Interviewer: An exposed loop glutamate marks this site on a PA domain-containing protein from seed plants. The binder is a nanobody, numbered sequentially along its chain.

The target is: MDRDFPATMKLGNGRTITGVSLYRGRMKLSTNKQYPVVYLGSNSTIHNPSSLCLEGTLDRRVVAGKIVICDRGISPRVQKGEVVKEAGGVGMILANTAANGEELVADCHLVPAVAVGENEAKGIKHYASTSPRAMQL

The starting nanobody is: QLQLVESGGGLVQPGGSLRLSCEASGFSIRNRSVGWYRQAPGKQRELVAFISRGGPPGLADSVKGRFTISRDNAKNTVYLQMNSLRPEDTAIYYCAAMILIKRERYPYWGKGTPVTVSS

Backbone model:
């Protein structure tokens, strides 16, 4: 039985990302302001725990005021949003990996958040490497 | 000088157990995030366990229920208890601590300890 809670985000290059979210908090991304998007992973073969948004791995100086891409895995999905919020991030894109595929799970996050499947996540991570912007629709 | 030294690896039969140790010197692991990673031949290095100062420890889905990560601040050591070992757990196991050098956070790596689970 499927349960959909759609959420959308528009990238600065005009693309719209559709995912799921149950965020109902008071933090709200402005629909007429673009925010920087950051992914702290790398193209290297070494996994960085900052890309998973694990506790103690996000630097406020790097992520404050930005939408943070977090890889799914290791820690609970809602905890990743808490880590992003604590570090000053204004939103989160929760990215499925190969282990998760295209299955989306809506969560009650503490920040504006969108969960996306593996294929869309690859495109968003590539976009993030080019000084990207996004806004919530 | 900063150092992370892994130990406790070896050869073990399927279903067996090993306890890996990651001892730090030159810095304290007390309030640091520490991860255990593994790299099998021909594969990318992957994070299998992570411990931070405040949250519950995290484990990769492939090792949940079999591995446990813990910290002993008095010994400046992080442990990986590996139970119910399988041949697919064969890899070189590395620990890494997140440290701040100048203005950037880096994983600081140990040299690794090999684990072989015979089929």
């Amino acid at each position: 039985m499927d349960r959909d809670f759609p959420a959308t985000m528009k990238l600065g290059n005009g693309r719209t990302i559709t995912g799921v979210s149950l965020y109902r908090g008071r933090m709200k991304l402005s629909t007429n302001k673009q925010y920087p998007v950051v992914y702290l992973g790398s193209n290297s073969t070494i996994h960085n725990p900052s890309s998973l948004c694990l506790e103690g791995t996000l630097d406020r100086r790097v992520v404050a005021g930005k939408i943070v891409i977090c890889d799914r895995g290791i820690s609970p999905r809602v905890q990743k949003g808490e880590v992003v919020k604590e570090a000053g991030g204004v939103g989160m894109i929760l990215a499925n990996t190969a282990a998760n595929g295209e299955e989306l799970v809506a969560d009650c996050h503490l920040v504006p958040a969108v969960a996306v499947g593996e294929n869309e996540a690859k495109g968003i991570k590539h976009y993030a490497s080019t000084s990207p912007r996004a806004m919530q629709l | 000088q900063l150092q992370l030294v892994e130990s406790g690896g070896g050869l073990v039969q399927p279903g067996g157990s090993l306890r890996l140790s990651c001892e730090a010197s030159g810095f304290s692991i007390r309030n640091r995030s520490v991860g255990w990673y593994r790299q099998a031949p021909g594969k990318q290095r992957e994070l299998v366990a992570f411990i931070s100062r405040g949250g519950p420890p995290g484990l990769a889905d492939s090792v949940k229920g079999r591995f446990t990560i813990s910290r002993d601040n008095a010994k400046n050591t992080v442990y990986l208890q590996m139970n119910s070992l399988r041949p697919e757990d064969t890899a070189i196991y590395y620990c890494a601590a997140m440290i701040l050098i100048k203005r950037e956070r880096y994983p600081y790596w140990g040299k690794g300890t090999p684990v072989t689970v015979s089929s």

How do they meet?

Designer: That glutamate, target Glu55, hydrogen-bonds with the nanobody's CDR1 and CDR2 loops, while binder Phe50 rests against target Pro49, Leu54 and Thr57. All structures and outcomes here are model predictions, so experiments might tell a different story.

Interviewer: What does R105V do? In CDR3, Arg105 leans on target Thr57.

Designer: Predicted affinity rises, making this the best design so far. Val105 keeps that contact and adds a backbone hydrogen bond to target Asn48. Binder Tyr37 also bonds to the backbone of target His47, and binder Pro56 meets target Gln79. A compact, branched side chain may help the loop settle.

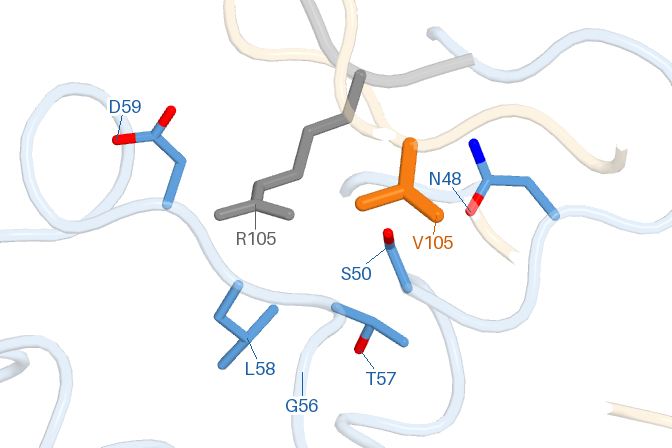
R105V, with the old side chain gray, the new one orange, and target residues including Asn48 and Thr57 blue. Here and below, any dashes link polar atoms that lie close in one sampled model; the description keeps to bonds found in a majority of the models.

Interviewer: With Val105 in place, what about G58H? Gly58, in CDR2, only grazes target Ile74.

Designer: It is predicted to be severely damaging, so glycine stays. No reliable binding arrangement emerges; perhaps the ring has no room.

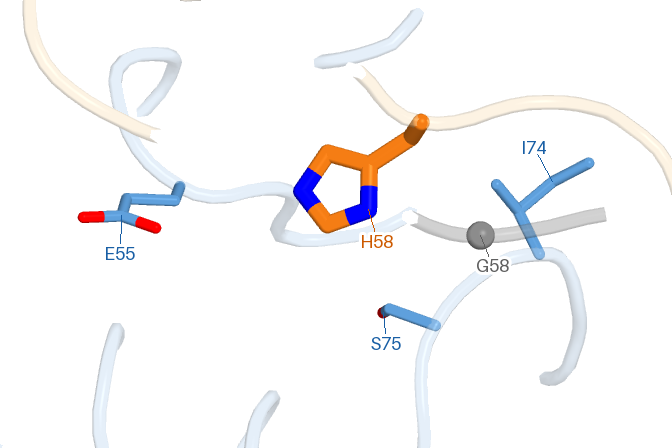
G58H beside target Glu55, Ile74 and Ser75.

Interviewer: And M98L with R103D? In CDR3, Met98 contacts target Pro49, while Arg103 lies against target Asp59 and the similarly charged Arg61.

Designer: The pair underperforms in silico and is dropped. Leu98 still meets Pro49 and Asp103 forms a salt bridge with Arg61, but binder Pro56 leaves target Gln79. The attractive charge pairing is apparently insufficient, and neither mutation can be blamed alone.

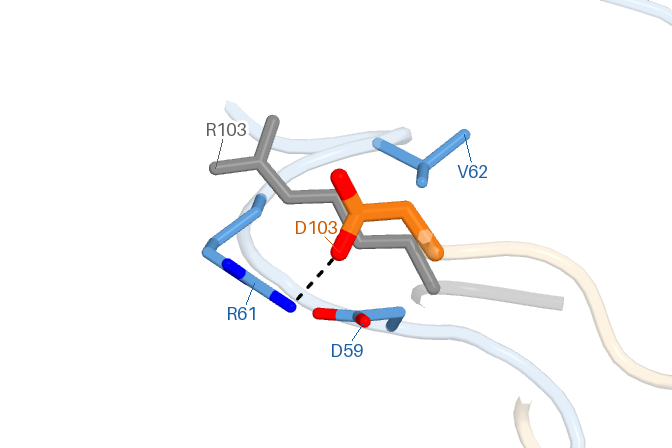
R103D with target Asp59, Arg61 and Val62.

Interviewer: P56F replaces the CDR2 proline resting on target Gln79. How does it fare?

Designer: Predicted affinity holds level, and proline is retained. Phe56 only brushes Gln79, and binder Gly55 loses its backbone hydrogen bond to target Glu55. The larger ring seems to find little useful surface.

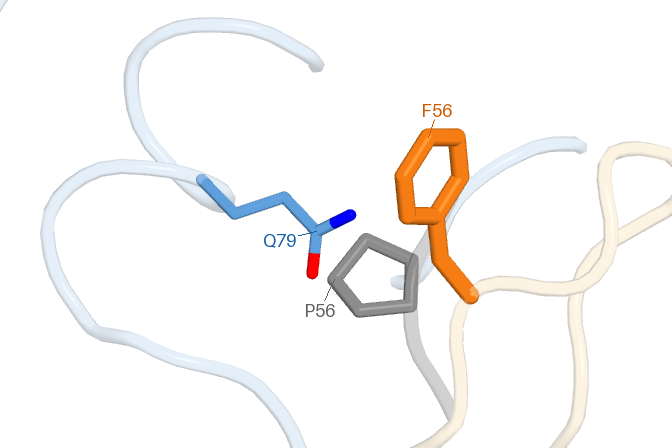
P56F near target Gln79.

Interviewer: What about P107H, at a CDR3 proline with no lasting target contact?

Designer: Predicted affinity falls, so it is set aside. His107 skims target Pro49. The hydrogen bond to target His47 now comes from binder Leu47 instead of Tyr37, and binder Pro56 loses target Gln79. Proline's rigidity may support the loop's shape.

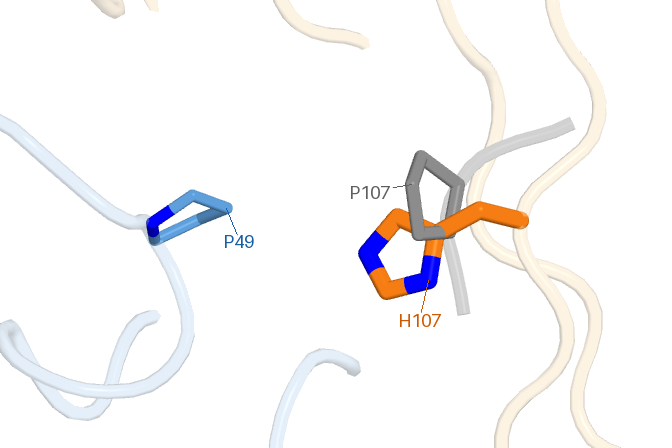
P107H near target Pro49, with the old binder overlaid on the new pose.

Interviewer: G58V puts valine where glycine lightly meets target Ile74. What happens?

Designer: This candidate underperforms badly in silico and is discarded. There is no trustworthy pose to inspect, but even a modest side chain may crowd this spot.

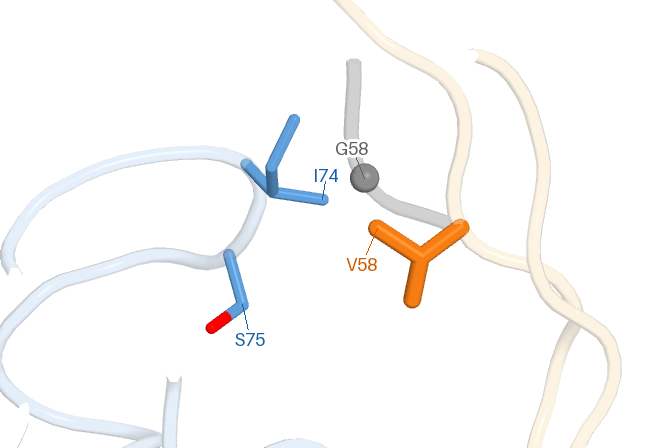
G58V beside target Ile74 and Ser75.

Interviewer: And I99E? Ile99, in CDR3, has no consistent partner on the target.

Designer: It is predicted to be tolerated, without a gain, so isoleucine remains. Glu99 finds no partner either, which probably explains why the added charge matters little.

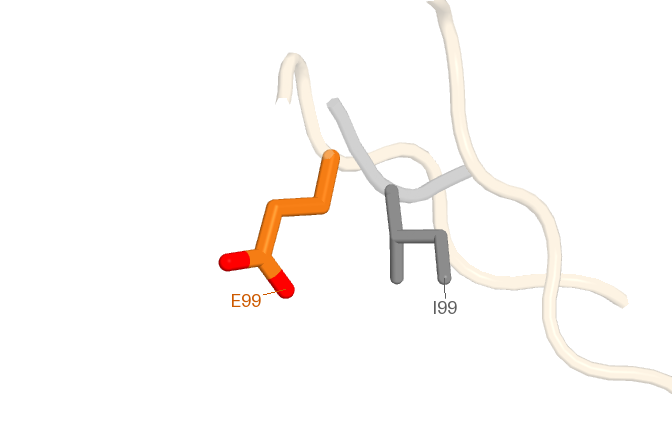
I99E, with no target residue near enough to show.

Interviewer: R103Q changes the arginine lying against target Asp59 and Arg61. What is the result?

Designer: Predicted affinity is essentially unchanged, and arginine stays. Gln103 contacts target Arg61 and Val62. Removing the positive charge brings no evident benefit, suggesting that repulsion from Arg61 is a minor cost or is offset by the Asp59 contact.

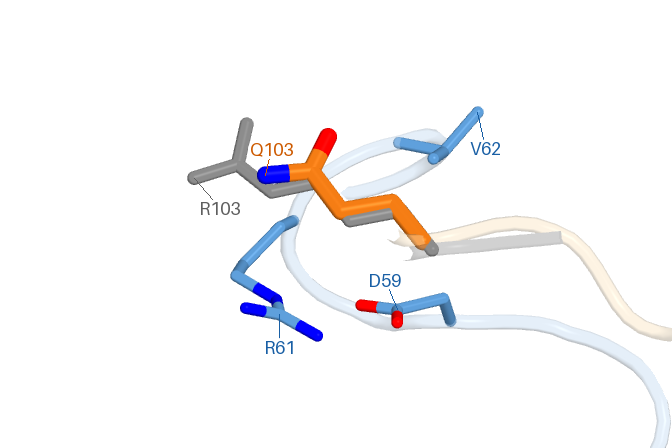
R103Q with target Asp59, Arg61 and Val62.

Interviewer: What about S52R with R53G in CDR2? Ser52 nestles against target Glu55 and hydrogen-bonds to it, while Arg53 just reaches it.

Designer: Predicted affinity falls sharply, and neither is kept. No dependable pose results. Arginine might seem to suit glutamate, but may not fit where serine does. Losing Arg53 could also matter, and the pair cannot separate these explanations.

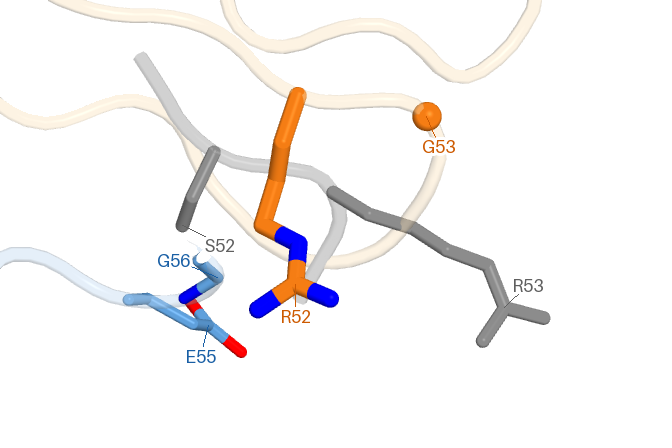
S52R and R53G beside target Glu55 and Gly56.

Interviewer: How does G58L do, at the glycine that grazes target Ile74?

Designer: It too is predicted to be highly damaging and is dropped, with no credible pose. Histidine, valine and leucine all fare similarly, suggesting a need for glycine's small size or backbone freedom.

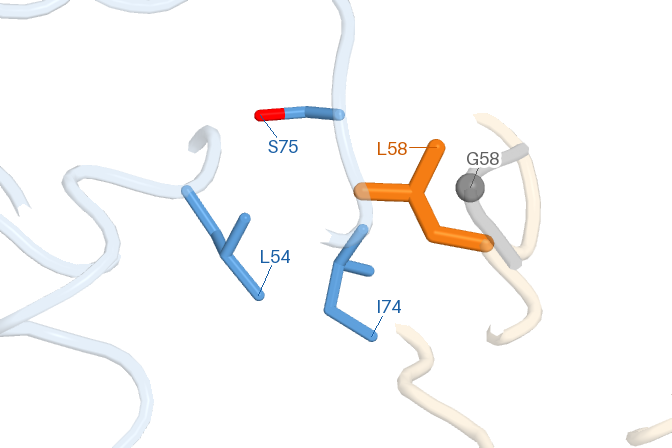
G58L with target Leu54, Ile74 and Ser75.

Interviewer: And P56T with M98D? Pro56 touches target Gln79, and Met98 touches target Pro49.

Designer: Together they come out about even in silico and are not adopted. Thr56 has no stable contact, Asp98 just reaches target Gly56, and the nanobody shifts. Binder Ser52 releases target Glu55, which bonds to the backbone of binder Arg53 instead. Binder Tyr37 trades its bond to target His47 for contact with Pro49, and binder Gln44 meets target Ile46. These gains and losses may cancel.

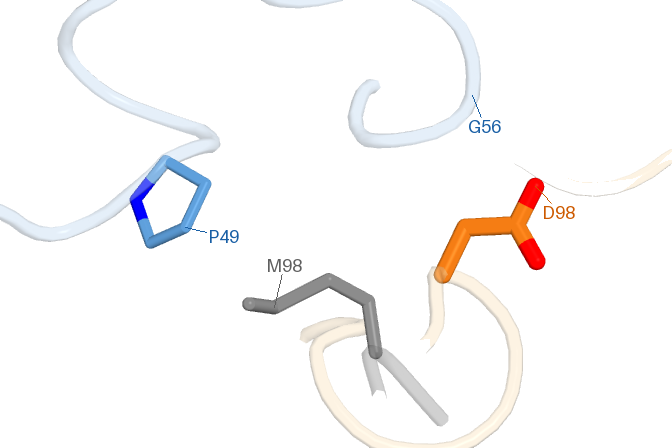
M98D near target Pro49 and Gly56.

Interviewer: E104G removes a CDR3 glutamate that has no persistent target contact. What follows?

Designer: It is predicted to be advantageous and joins Val105 in the best design so far. Gly104 lightly touches target Asp59 and Arg61. Binder Ile101 gains a backbone hydrogen bond to Arg61, while binder Arg103 moves away from that positive charge. Binder Met98 adds target Thr57, though binder Pro56 loses target Gln79. Glycine may let the loop rearrange, and removing an acid near Asp59 could help.

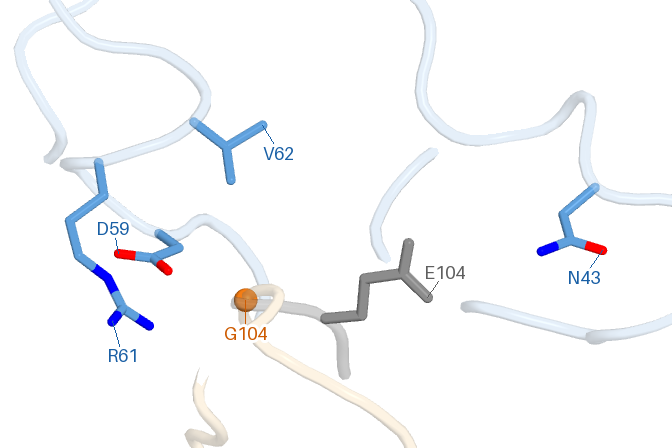
E104G with target Asn43, Asp59, Arg61 and Val62.

Interviewer: On that background, what about L59Y? In CDR2, Leu59 shares a backbone-to-backbone hydrogen bond with target Ile74.

Designer: Predicted affinity hardly moves, so leucine stays. Tyr59 loses the bond and only brushes Ile74. The contacts don't explain why that costs so little.

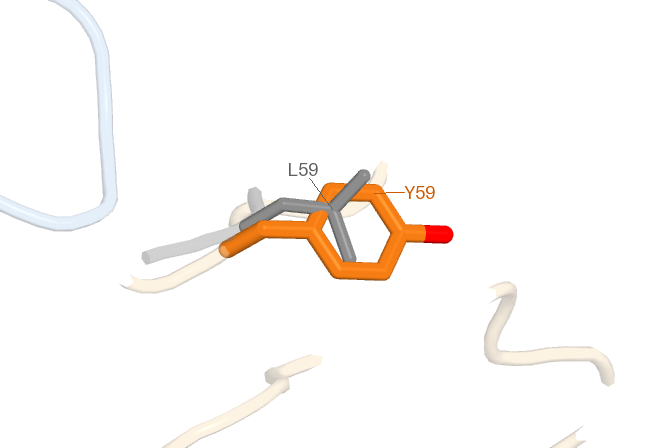
L59Y, with no target residue close enough to draw.

Interviewer: And L59M, at the same leucine bonded to target Ile74?

Designer: This is also predicted to be tolerated, but is not carried forward. Met59 preserves the backbone bond. Side-chain identity seems to matter little among these variants.

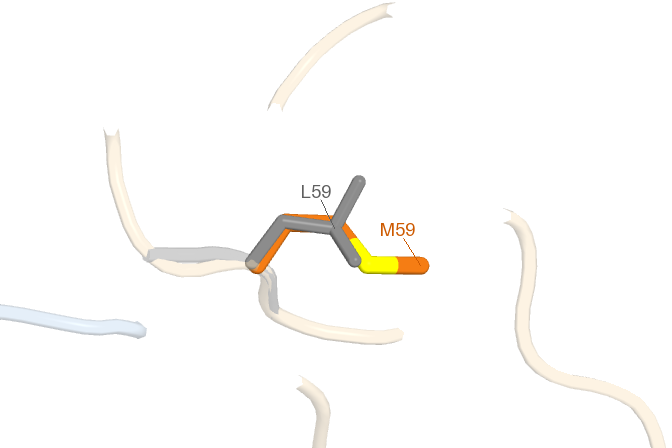
L59M, with no target residue within drawing range.

Interviewer: What about M98F with I101K in CDR3? Met98 contacts target Pro49 and Thr57, and Ile101's backbone bonds to target Arg61.

Designer: This candidate outperforms the best design so far in silico, and both mutations are kept. The pose shifts, with Phe98 against Pro49 and Lys101 just reaching target Asp59. Binder Leu47 gains packing and a backbone hydrogen bond with target His47, and binder Leu100 meets target Thr57, while binder Ser33 loses its bond to target Glu55. Aromatic rings often suit proline, and lysine could complement aspartate, but neither mutation can take sole credit.

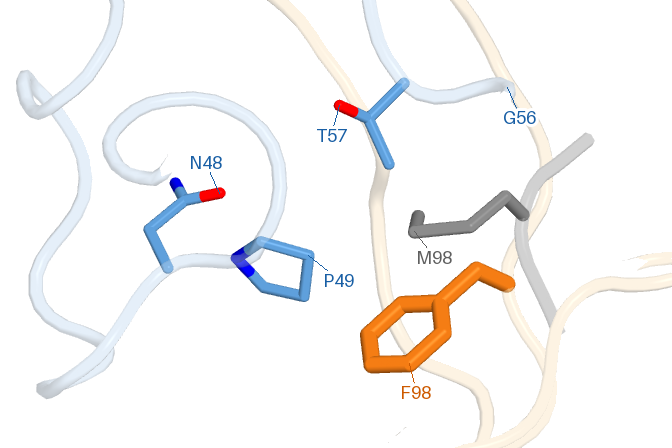
M98F with target Asn48, Pro49, Gly56 and Thr57.

Interviewer: Which candidate is best overall?

Designer: The one combining R105V, E104G, M98F and I101K. It far outperforms the start in silico, with moderate confidence in its modelled interface.

Its sequence is: QLQLVESGGGLVQPGGSLRLSCEASGFSIRNRSVGWYRQAPGKQRELVAFISRGGPPGLADSVKGRFTISRDNAKNTVYLQMNSLRPEDTAIYYCAAFILKKRGVYPYWGKGTPVTVSS

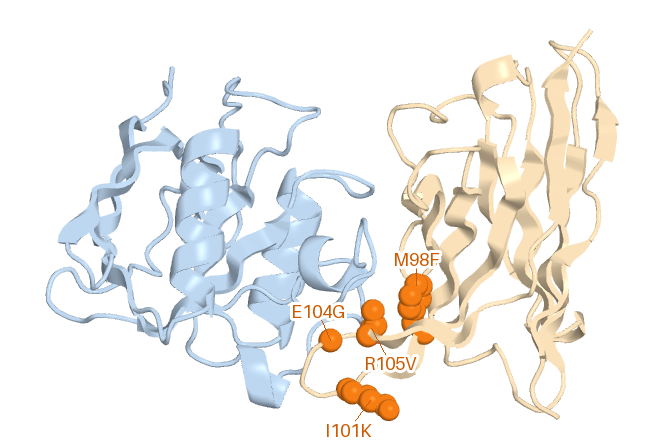
The whole final complex, with the target pale blue, the binder pale orange, and side chains that differ from the start as orange spheres.

Interviewer: What does this target want from a binder?

Designer: The predictions favor nonpolar cover over target Pro49, Leu54 and Thr57, supplied by the binder's aromatic Phe50 and Phe98 and aliphatic Leu100 and Val105. Target Glu55 takes hydrogen bonds from the binder's small, polar Ser52 and the backbone of Gly55. Binder Leu47 contacts target His47 and Ile74, and binder Lys102 lies against target Arg61 and Val62.

Within the binder, the clearest preferences are glycine at 58, glycine over glutamate at 104, valine over arginine at 105, and proline over histidine at 107. Phe98 and Lys101 are favored as a pair, while positions 56, 59, 99 and 103 each accept some change. The predictions argue against adding bulk at 58, combining S52R with R53G, or assuming that a new salt bridge makes a better candidate.